Interviewer: The target is heme oxygenase from Pontixanthobacter luteolus, possibly a single domain of it, and the binder is a 64-residue minibinder.

The target sequence is: MREATSAEHELTELAFEKFDLANPADYTAFLTVHRAALAELEPGLQHAGWSEWKPRLPMAADDLLTLSGEIHVSPCSADRQYDDAAAWGVQYVLEGSRLGGQILCQRIPTGSPRSYLASTPETGRNWRAFCDALDEQAQQHPTAWLDRALTGAKSAFRTFQTLAHKSESSE

The starting binder is: SFEFFKKALEASKGNSFFSLSMAVALKDMAVRLYKRGKISEEEFEELYSEAEEILKSVIKRLEQ

Co-folded model of the target and the binder:
């Protein structure tokens, strides 16, 4: 009981102490963190994981350009290299994160760019196709493959968390 | 993939953005697996209930 109550308290603090998406400055900060995370995570997925996966970095960058008027080009000087299982885990987090975006999209200011957050009919189809492909991979490999995929997923979560904390410190 | 999903959900609990997304994903996966006969009705109900509790908790906090 105490553990569940504590976890809910932490989730609430993380979600809304940092980013009130209805606030334009906070929405810009949110997109800045997400663009930076994608810039770290996506280059290593070019030749690993699900072959039909597509990057979302351009969507986040375009929305930021619209909001800030600044073009940001992050040099990819340190490419992350994933084994194939880990790449699937990273892609799982990135594809899964699209499913909650429509709920969050309803909170941003009217007229704001939303290509990163908005769902399309393809979002659900892509998620289902990715999960089917992941199941096929898991069937073709030993159980340890899934543990390596989980390691990739955890690294993706930590990347977002780390960058969110860095953004907070810069303020 | 199902066991992997549950572990990824636990790893996401420190971040409301991912908890919300993972709860939506859990509901979608539970419906899809049940319709394809991959999980029992009991397994479906457990997964769907877990996802609904997460969604209710996050949405309630968003409204406060």
């Amino acid at each position: 009981m105490r553990e569940a109550t504590s976890a809910e308290h932490e989730l609430t603090e993380l979600a809304f102490e940092k980013f009130d998406l209805a606030n334009p400055a906070d929405y810009t900060a949110f997109l800045t963190v997400h663009r930076a995370a994608l810039a770290e995570l996506e280059p290593g997925l070019q030749h690993a994981g699900w072959s039909e996966w597509k990057p979302r970095l351009p969507m986040a960058a375009d929305d930021l350009l619209t909001l800030s008027g600044e073009i940001h080009v992050s040099p990819c000087s340190a490419d992350r290299q994933y084994d194939d299982a880990a790449a699937w885990g990273v892609q799982y987090v990135l594809e899964g994160s699209r499913l909650g975006g429509q709920i969050l999209c309803q909170r941003i200011p009217t007229g704001s760019p939303r290509s990163y957050l908005a769902s399309t009919p393809e979002t659900g189809r892509n998620w289902r196709a990715f999960c089917d492909a992941l199941d096929e991979q898991a069937q073709q490999h030993p159980t340890a493959w899934l543990d390596r995929a989980l390691t990739g997923a955890k690294s993706a979560f930590r990347t977002f968390q780390t960058l969110a904390h860095k953004s907070e410190s810069s303020e | 993939s199902f066991e992997f999903f549950k572990k990824a959900l636990e790893a996401s609990k420190g971040n409301s953005f991912f908890s919300l997304s993972m709860a939506v994903a859990l509901k979608d996966m539970a419906v899809r697996l049940y319709k394809r006969g991959k999980i029992s009705e009991e397994e479906f109900e457990e997964l769907y209930s877990e996802a609904e509790e997460i969604l209710k908790s996050v949405i309630k906090r968003l409204e406060q």

What is the site like?

Designer: It is mostly helical, with aromatic, aliphatic and charged residues. All structures and outcomes here come from computed models of the complex, not from measurements.

Interviewer: The first step gives the binder tyrosine in place of Ser12 and lysine in place of Arg61. What happens?

Designer: The starting binder has no reliable placement, so neither residue has contacts to describe. The variant ranks worse and is also unplaced, leaving no structural explanation. The starting design stays.

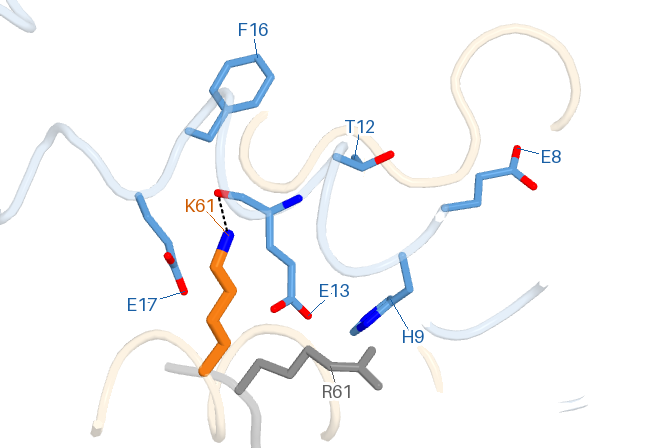
Lysine in place of binder Arg61 near target Glu13 and Phe16, with the old side chain gray, the new one orange and target residues blue. Each close-up shows one of several predicted models, with close polar atoms joined by dashes; the discussion ignores those that don't recur across predictions.

Interviewer: What about proline in place of Ser16 and isoleucine in place of Val24, in the binder's second helix?

Designer: Predicted affinity is far higher, making this the best design so far. The binder now has a defined position, with Pro16 against target Leu14, Ala15, Lys18 and Phe19, and Ile24 against target Leu99. Proline may steady the start of the helix while isoleucine adds nonpolar surface, but their effects cannot be separated.

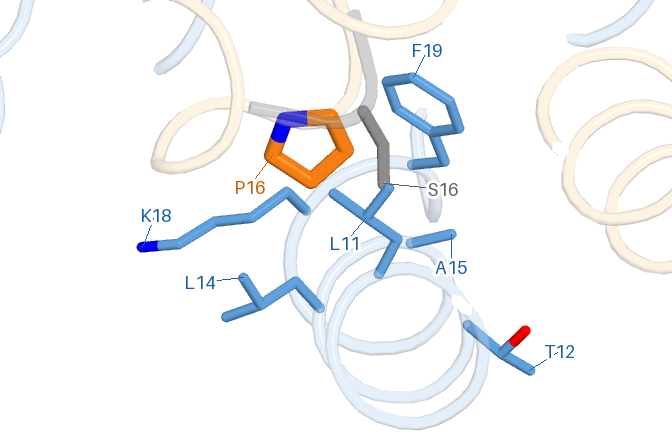
Proline in place of binder Ser16, with target Leu14, Ala15, Lys18 and Phe19.

Interviewer: Next the binder gets leucine in place of Met22, histidine in place of Arg32 and aspartate in place of Glu63.

Designer: Met22 lies against target Tyr92, Gly96 and Phe157, Arg32 forms a salt bridge with target Asp132, and Glu63 grazes target Arg107. Predicted affinity increases, and all three changes carry forward. Leu22 keeps the Gly96 and Phe157 contacts, His32 meets target Arg128 and hydrogen-bonds to Asp132, and Asp63 forms a salt bridge with Arg107. That charge pair may contribute, as may new packing by binder Ala25.

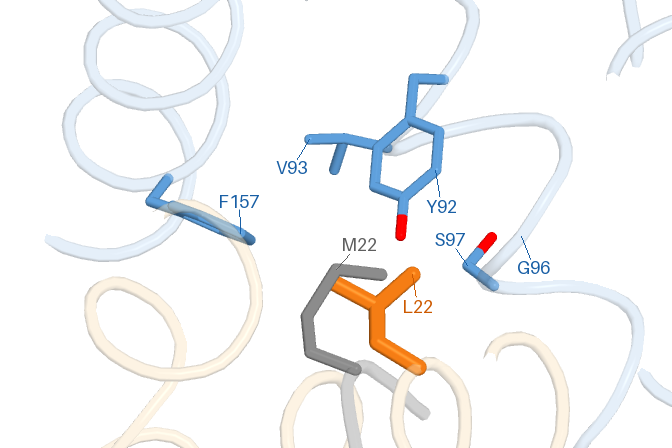
Leucine in place of binder Met22, with target Tyr92, Gly96 and Phe157.

Interviewer: And asparagine in place of Ser21, with isoleucine in place of Arg36?

Designer: In the binder's second helix, Ser21 hydrogen-bonds to the backbone of target Ser97, and Arg36 pairs with target Asp132. This ranks worse and is dropped. Asn21 bonds instead to the target backbone at Leu99 and Gly100, while Ile36 hardly reaches Asp132. Losing that salt bridge is one plausible cost.

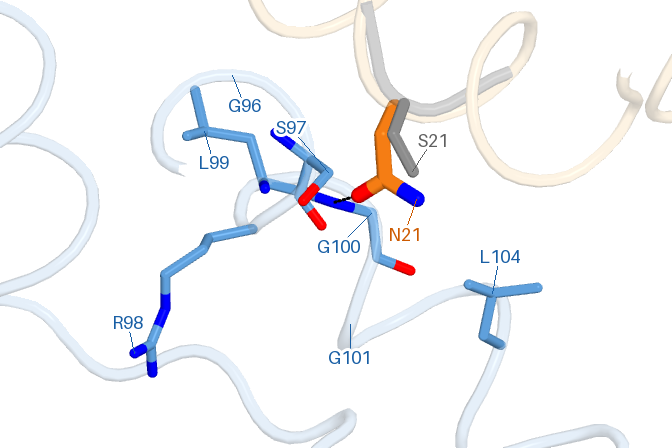
Asparagine in place of binder Ser21, with target Ser97, Leu99 and Gly100.

Interviewer: What if the binder returns to serine in place of Pro16 and valine in place of Ile24?

Designer: Pro16 now rests on target Ala15, Phe16 and Phe19, and Ile24 on target Leu99 and Ile103. The reversal is predicted to be very damaging, so both stay. Ser16 only brushes Phe16, and Val24 retains just Leu99. Both smaller residues cover less nonpolar surface, which probably explains the loss.

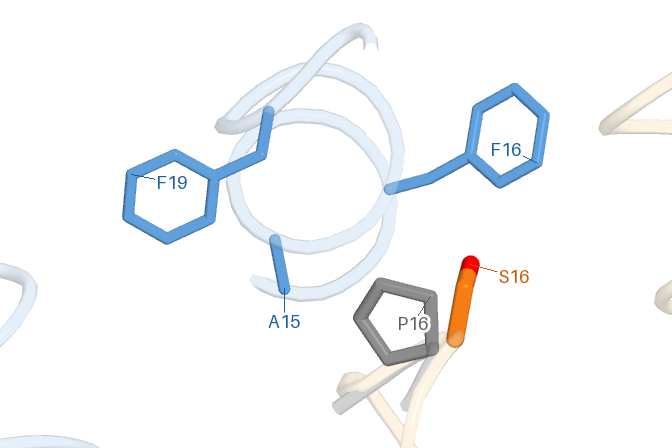
Serine in place of binder Pro16, with target Ala15, Phe16 and Phe19.

Interviewer: How about alanine in place of Leu20 and tyrosine in place of Leu33, both in the binder's second helix?

Designer: Leu20 sits against target Ile103 and Leu104, while Leu33 skims target Asp132. Predicted affinity decreases sharply, and neither change is kept. Tyr33 gains a hydrogen bond to Asp132, but Ala20 has no lasting contact. A methyl group seems too short to reach those aliphatic side chains.

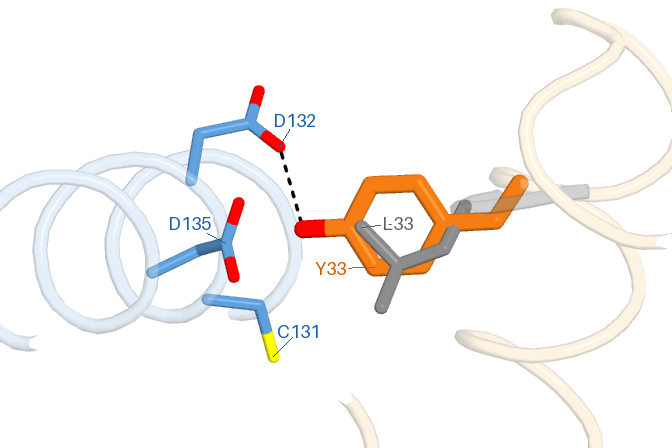
Tyrosine in place of binder Leu33, with target Cys131, Asp132 and Asp135.

Interviewer: Then comes glutamate in place of both Ala11 and Ala25.

Designer: Binder Ala11, in the first helix, touches target Lys154 and Phe157, and Ala25, in the second, nestles against target Gly96, Leu99 and Trp127. The pair is expected to hurt greatly and is discarded. The binder can no longer be placed reliably. These close, largely nonpolar contacts probably leave little room for a long, charged side chain.

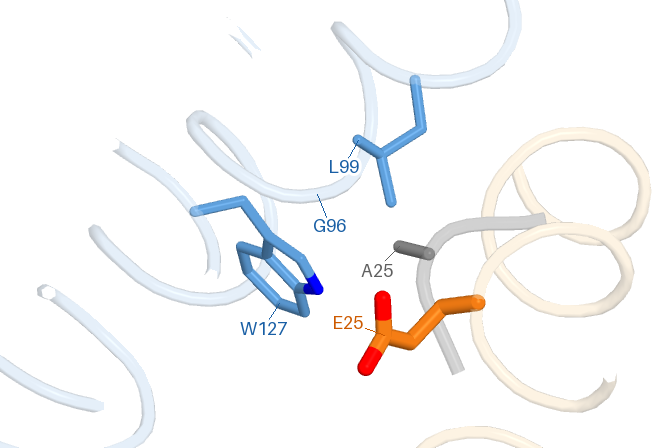
Glutamate in place of binder Ala25, with target Gly96, Leu99 and Trp127.

Interviewer: What of glycine in place of Leu22 and methionine in place of Leu62?

Designer: Binder Leu22 contacts target Gly96 and Phe157, and Leu62, in the third helix, contacts target Phe16, Phe19 and Arg107. Predicted affinity is far lower, so the leucines remain. Gly22 makes no steady contact, and Met62 keeps only Arg107. Lost packing against aromatic rings is the likely cause, and glycine may also loosen the helix.

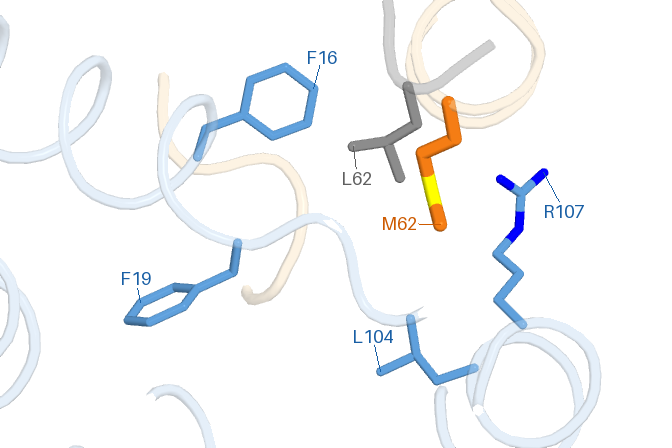
Methionine in place of binder Leu62, with target Phe16, Phe19 and Arg107.

Interviewer: And histidine in place of Leu20, with arginine in place of Lys38?

Designer: Binder Leu20 covers target Ile103 and Leu104, while Lys38, in a loop, just reaches target Asp135. The variant ranks far worse and is set aside. Arg38 forms a salt bridge with Asp135, but His20 loses steady contact. As with alanine, a polar gain elsewhere apparently cannot replace leucine's hydrophobic fit.

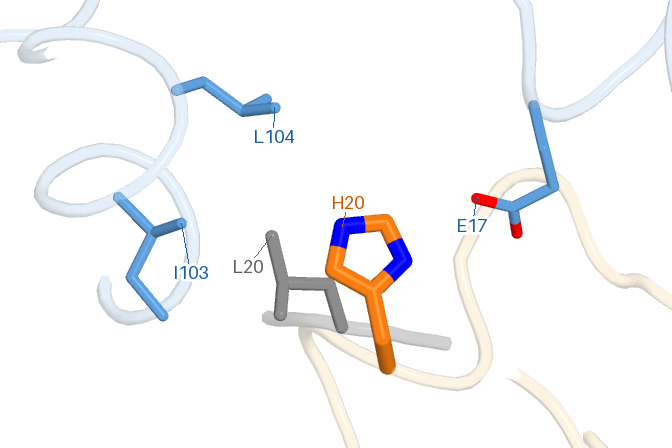
Histidine in place of binder Leu20, with target Glu17, Ile103 and Leu104.

Interviewer: The next step puts isoleucine in place of Phe5 and glutamate in place of Arg61.

Designer: Phe5, in the binder's first helix, leans on target Tyr92 and Leu134. Arg61, in its third, pairs with target Glu13 and lies against target Phe16. This is predicted to be highly damaging and is not kept. The binder shifts, Ile5 touches only Tyr92, and Glu61 disengages. Repulsion from Glu13 and the loss of the aromatic ring could both matter.

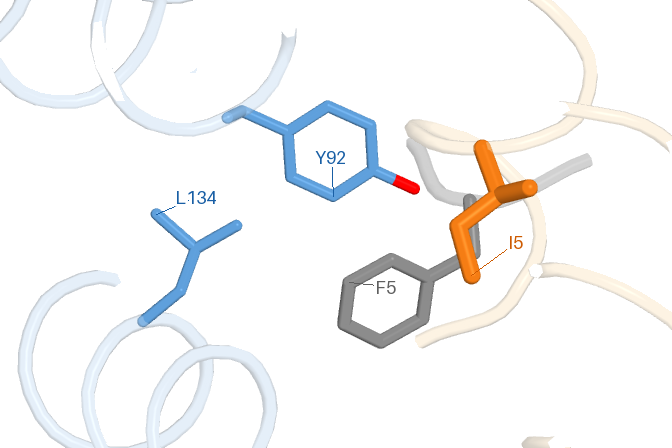
Isoleucine in place of binder Phe5, with target Tyr92 and Leu134.

Interviewer: How does the binder fare with methionine in place of Pro16 and aspartate in place of Met29?

Designer: Pro16 touches target Ala15, Phe16 and Phe19, and Met29, further along the same helix, touches target Trp127 and Cys131. There is a large decrease in predicted affinity, so neither carries forward. Met16 meets target Glu17 instead, and Asp29 pairs with target Arg128. Two nonpolar patches are given up, probably outweighing the new salt bridge.

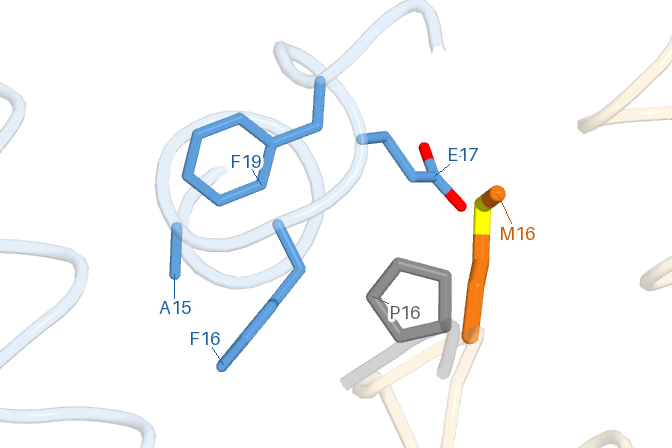
Methionine in place of binder Pro16, with target Ala15, Phe16, Glu17 and Phe19.

Interviewer: What about arginine in place of Phe5, aspartate in place of Arg61 and glutamine in place of Leu62?

Designer: On the target, these binder residues respectively contact Tyr92 and Leu134; Glu13 and Phe16; and Phe16, Phe19 and Arg107. The combination ranks far worse and is dropped. The binder moves, and although Arg5 keeps Tyr92 and pairs with target Asp135, Asp61 has no stable partner and Gln62 merely grazes target Leu11. The third helix seems to lose much of its hold.

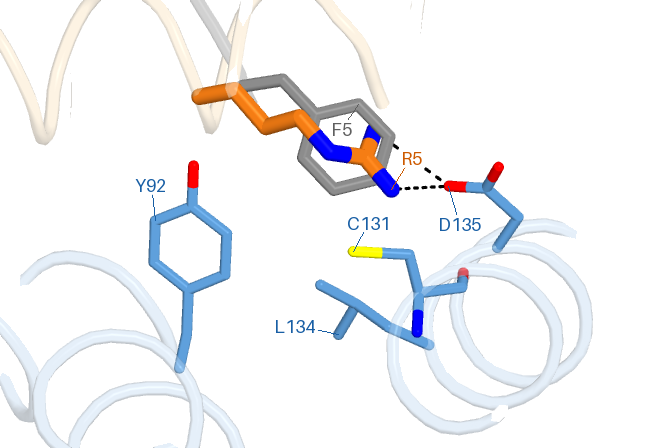
Arginine in place of binder Phe5, with target Tyr92, Cys131, Leu134 and Asp135.

Interviewer: Now the binder has histidine in place of Lys7, valine in place of Ile24 and isoleucine in place of His32.

Designer: Lys7, in the first helix, rests on target Leu150, Ile24 on target Leu99 and Ile103, and His32 on target Arg128 and Asp132. Predicted affinity is much lower, and the best design so far stands. No dependable placement emerges, so contacts cannot show why, though isoleucine cannot make histidine's hydrogen bond to Asp132.

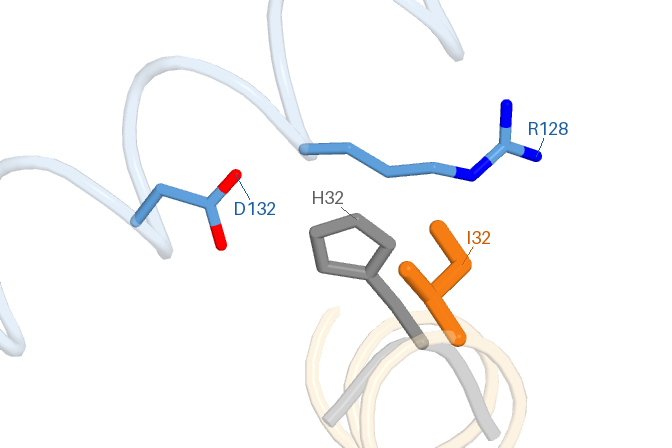
Isoleucine in place of binder His32, with target Arg128 and Asp132, the variant overlaid on the earlier design's pose.

Interviewer: And aspartate in place of Ser1, with tyrosine in place of Pro16?

Designer: Ser1, at the binder's tip, hydrogen-bonds to target Asp135, and Pro16 sits on target Ala15, Phe16 and Phe19. These changes are expected to hurt badly and are left behind. The binder's position becomes uncertain. Aspartate might repel Asp135, and tyrosine, like serine and methionine, lacks proline's compact, backbone-fixing ring.

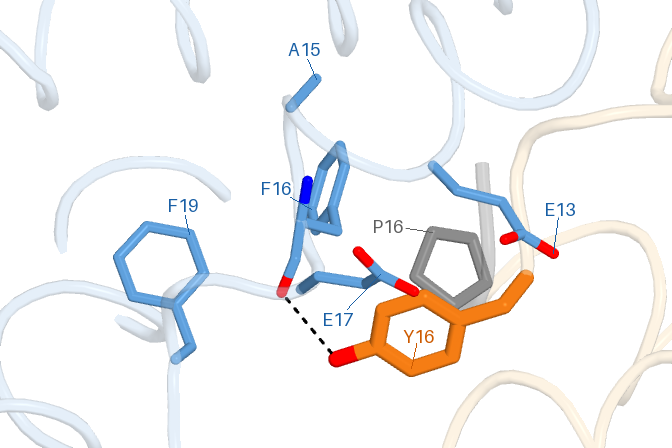
Tyrosine in place of binder Pro16, with target Ala15, Phe16 and Phe19.

Interviewer: What of valine in place of Ala8 and methionine in place of Ile59?

Designer: Ala8, in the binder's first helix, touches target Tyr92, and Ile59, in its third, brushes target Ile103 and Arg107. The pair is predicted to be advantageous and gives the new best design so far. Val8 adds target Ala153 and Phe157 to its contacts, and Met59 settles against Ile103. Either or both may fill spare room beside nonpolar residues.

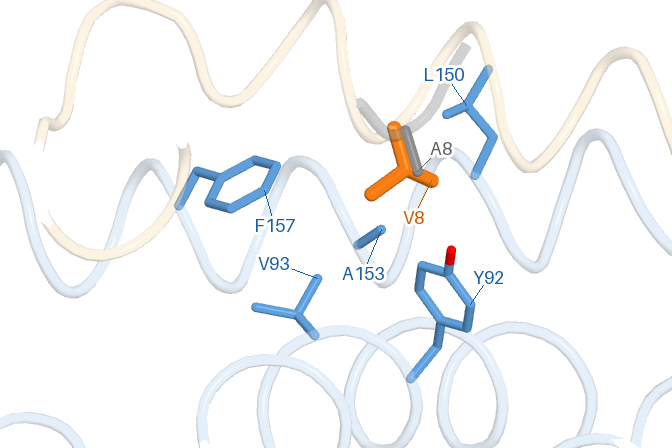
Valine in place of binder Ala8, with target Tyr92, Ala153 and Phe157.

Interviewer: How about alanine in place of Phe17 and arginine in place of Asp28, in the binder's second helix?

Designer: Phe17 sits among target Phe19, Phe30, His34, Ser97 and Leu104. Asp28 touches target Trp127 and pairs with target Arg128. Predicted affinity decreases steeply, and both changes are rejected. Ala17 only skims target Ala15, and Arg28 scarcely meets target Leu99 and Trp127. An emptied aromatic pocket and a broken salt bridge are both likely costs.

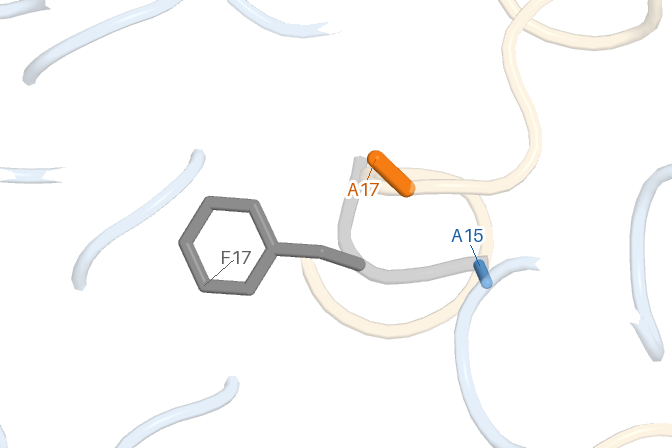
Alanine in place of binder Phe17, with target Ala15, the old binder overlaid on the new pose.

Interviewer: And glycine in place of Phe17, with glutamine in place of Leu33?

Designer: Binder Phe17 fills that same pocket, while Leu33 hardly meets target Asp132. This ranks far worse and is not kept. Gly17 holds no contact, and Gln33 only brushes target Asp132 and Asp135. Together with the alanine result, this suggests that the pocket needs a large side chain.

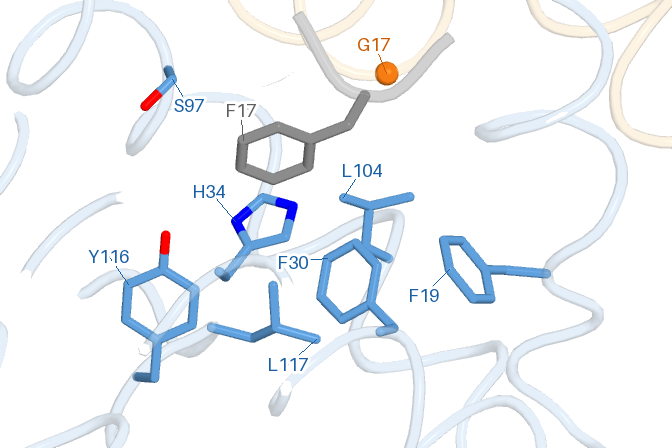
Glycine in place of binder Phe17, with target Phe19, Phe30, His34, Ser97 and Leu104.

Interviewer: Which design is best overall?

Designer: The one carrying Val8, Pro16, Leu22, Ile24, His32, Met59 and Asp63. It ranks far better than the start, and its interface is confidently predicted.

Its sequence is: SFEFFKKVLEASKGNPFFSLSLAIALKDMAVHLYKRGKISEEEFEELYSEAEEILKSVMKRLDQ

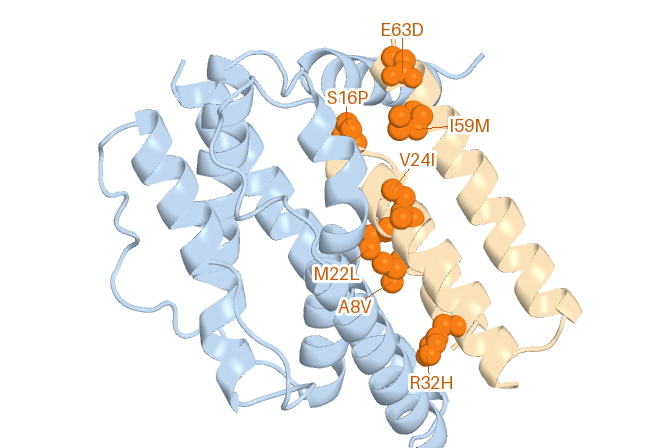
The whole final complex, with the target pale blue, the binder pale orange and side chains that differ from the start as orange spheres.

Interviewer: So what does this target want from a binder?

Designer: The changes come in groups, so preferences at single positions are inferences. The predictions favor a hydrophobic face on the binder's second helix: rigid Pro16, Phe17 in the aromatic pocket, Leu20 on target Ile103 and Leu104, and nonpolar Leu22, Ile24 and Met29 around a small Ala25. On the first helix, they favor aromatic Phe5 and compact Val8 and Ala11, along target Tyr92 and Phe157. Binder Phe4 and Phe18 also pack there, though no step tests them.

Around that core, they favor complementary polar partners: binder Arg61 with target Glu13, Asp63 with target Arg107, Asp28 with target Arg128, and His32 and Arg36 with target Asp132. On the third helix, Met59 and Leu62 add nonpolar cover. The predictions disfavor shrinking the hydrophobic anchors, putting charges into close nonpolar contacts, placing an acid at binder position 61, and trading core packing for a hydrogen bond or salt bridge at the edge.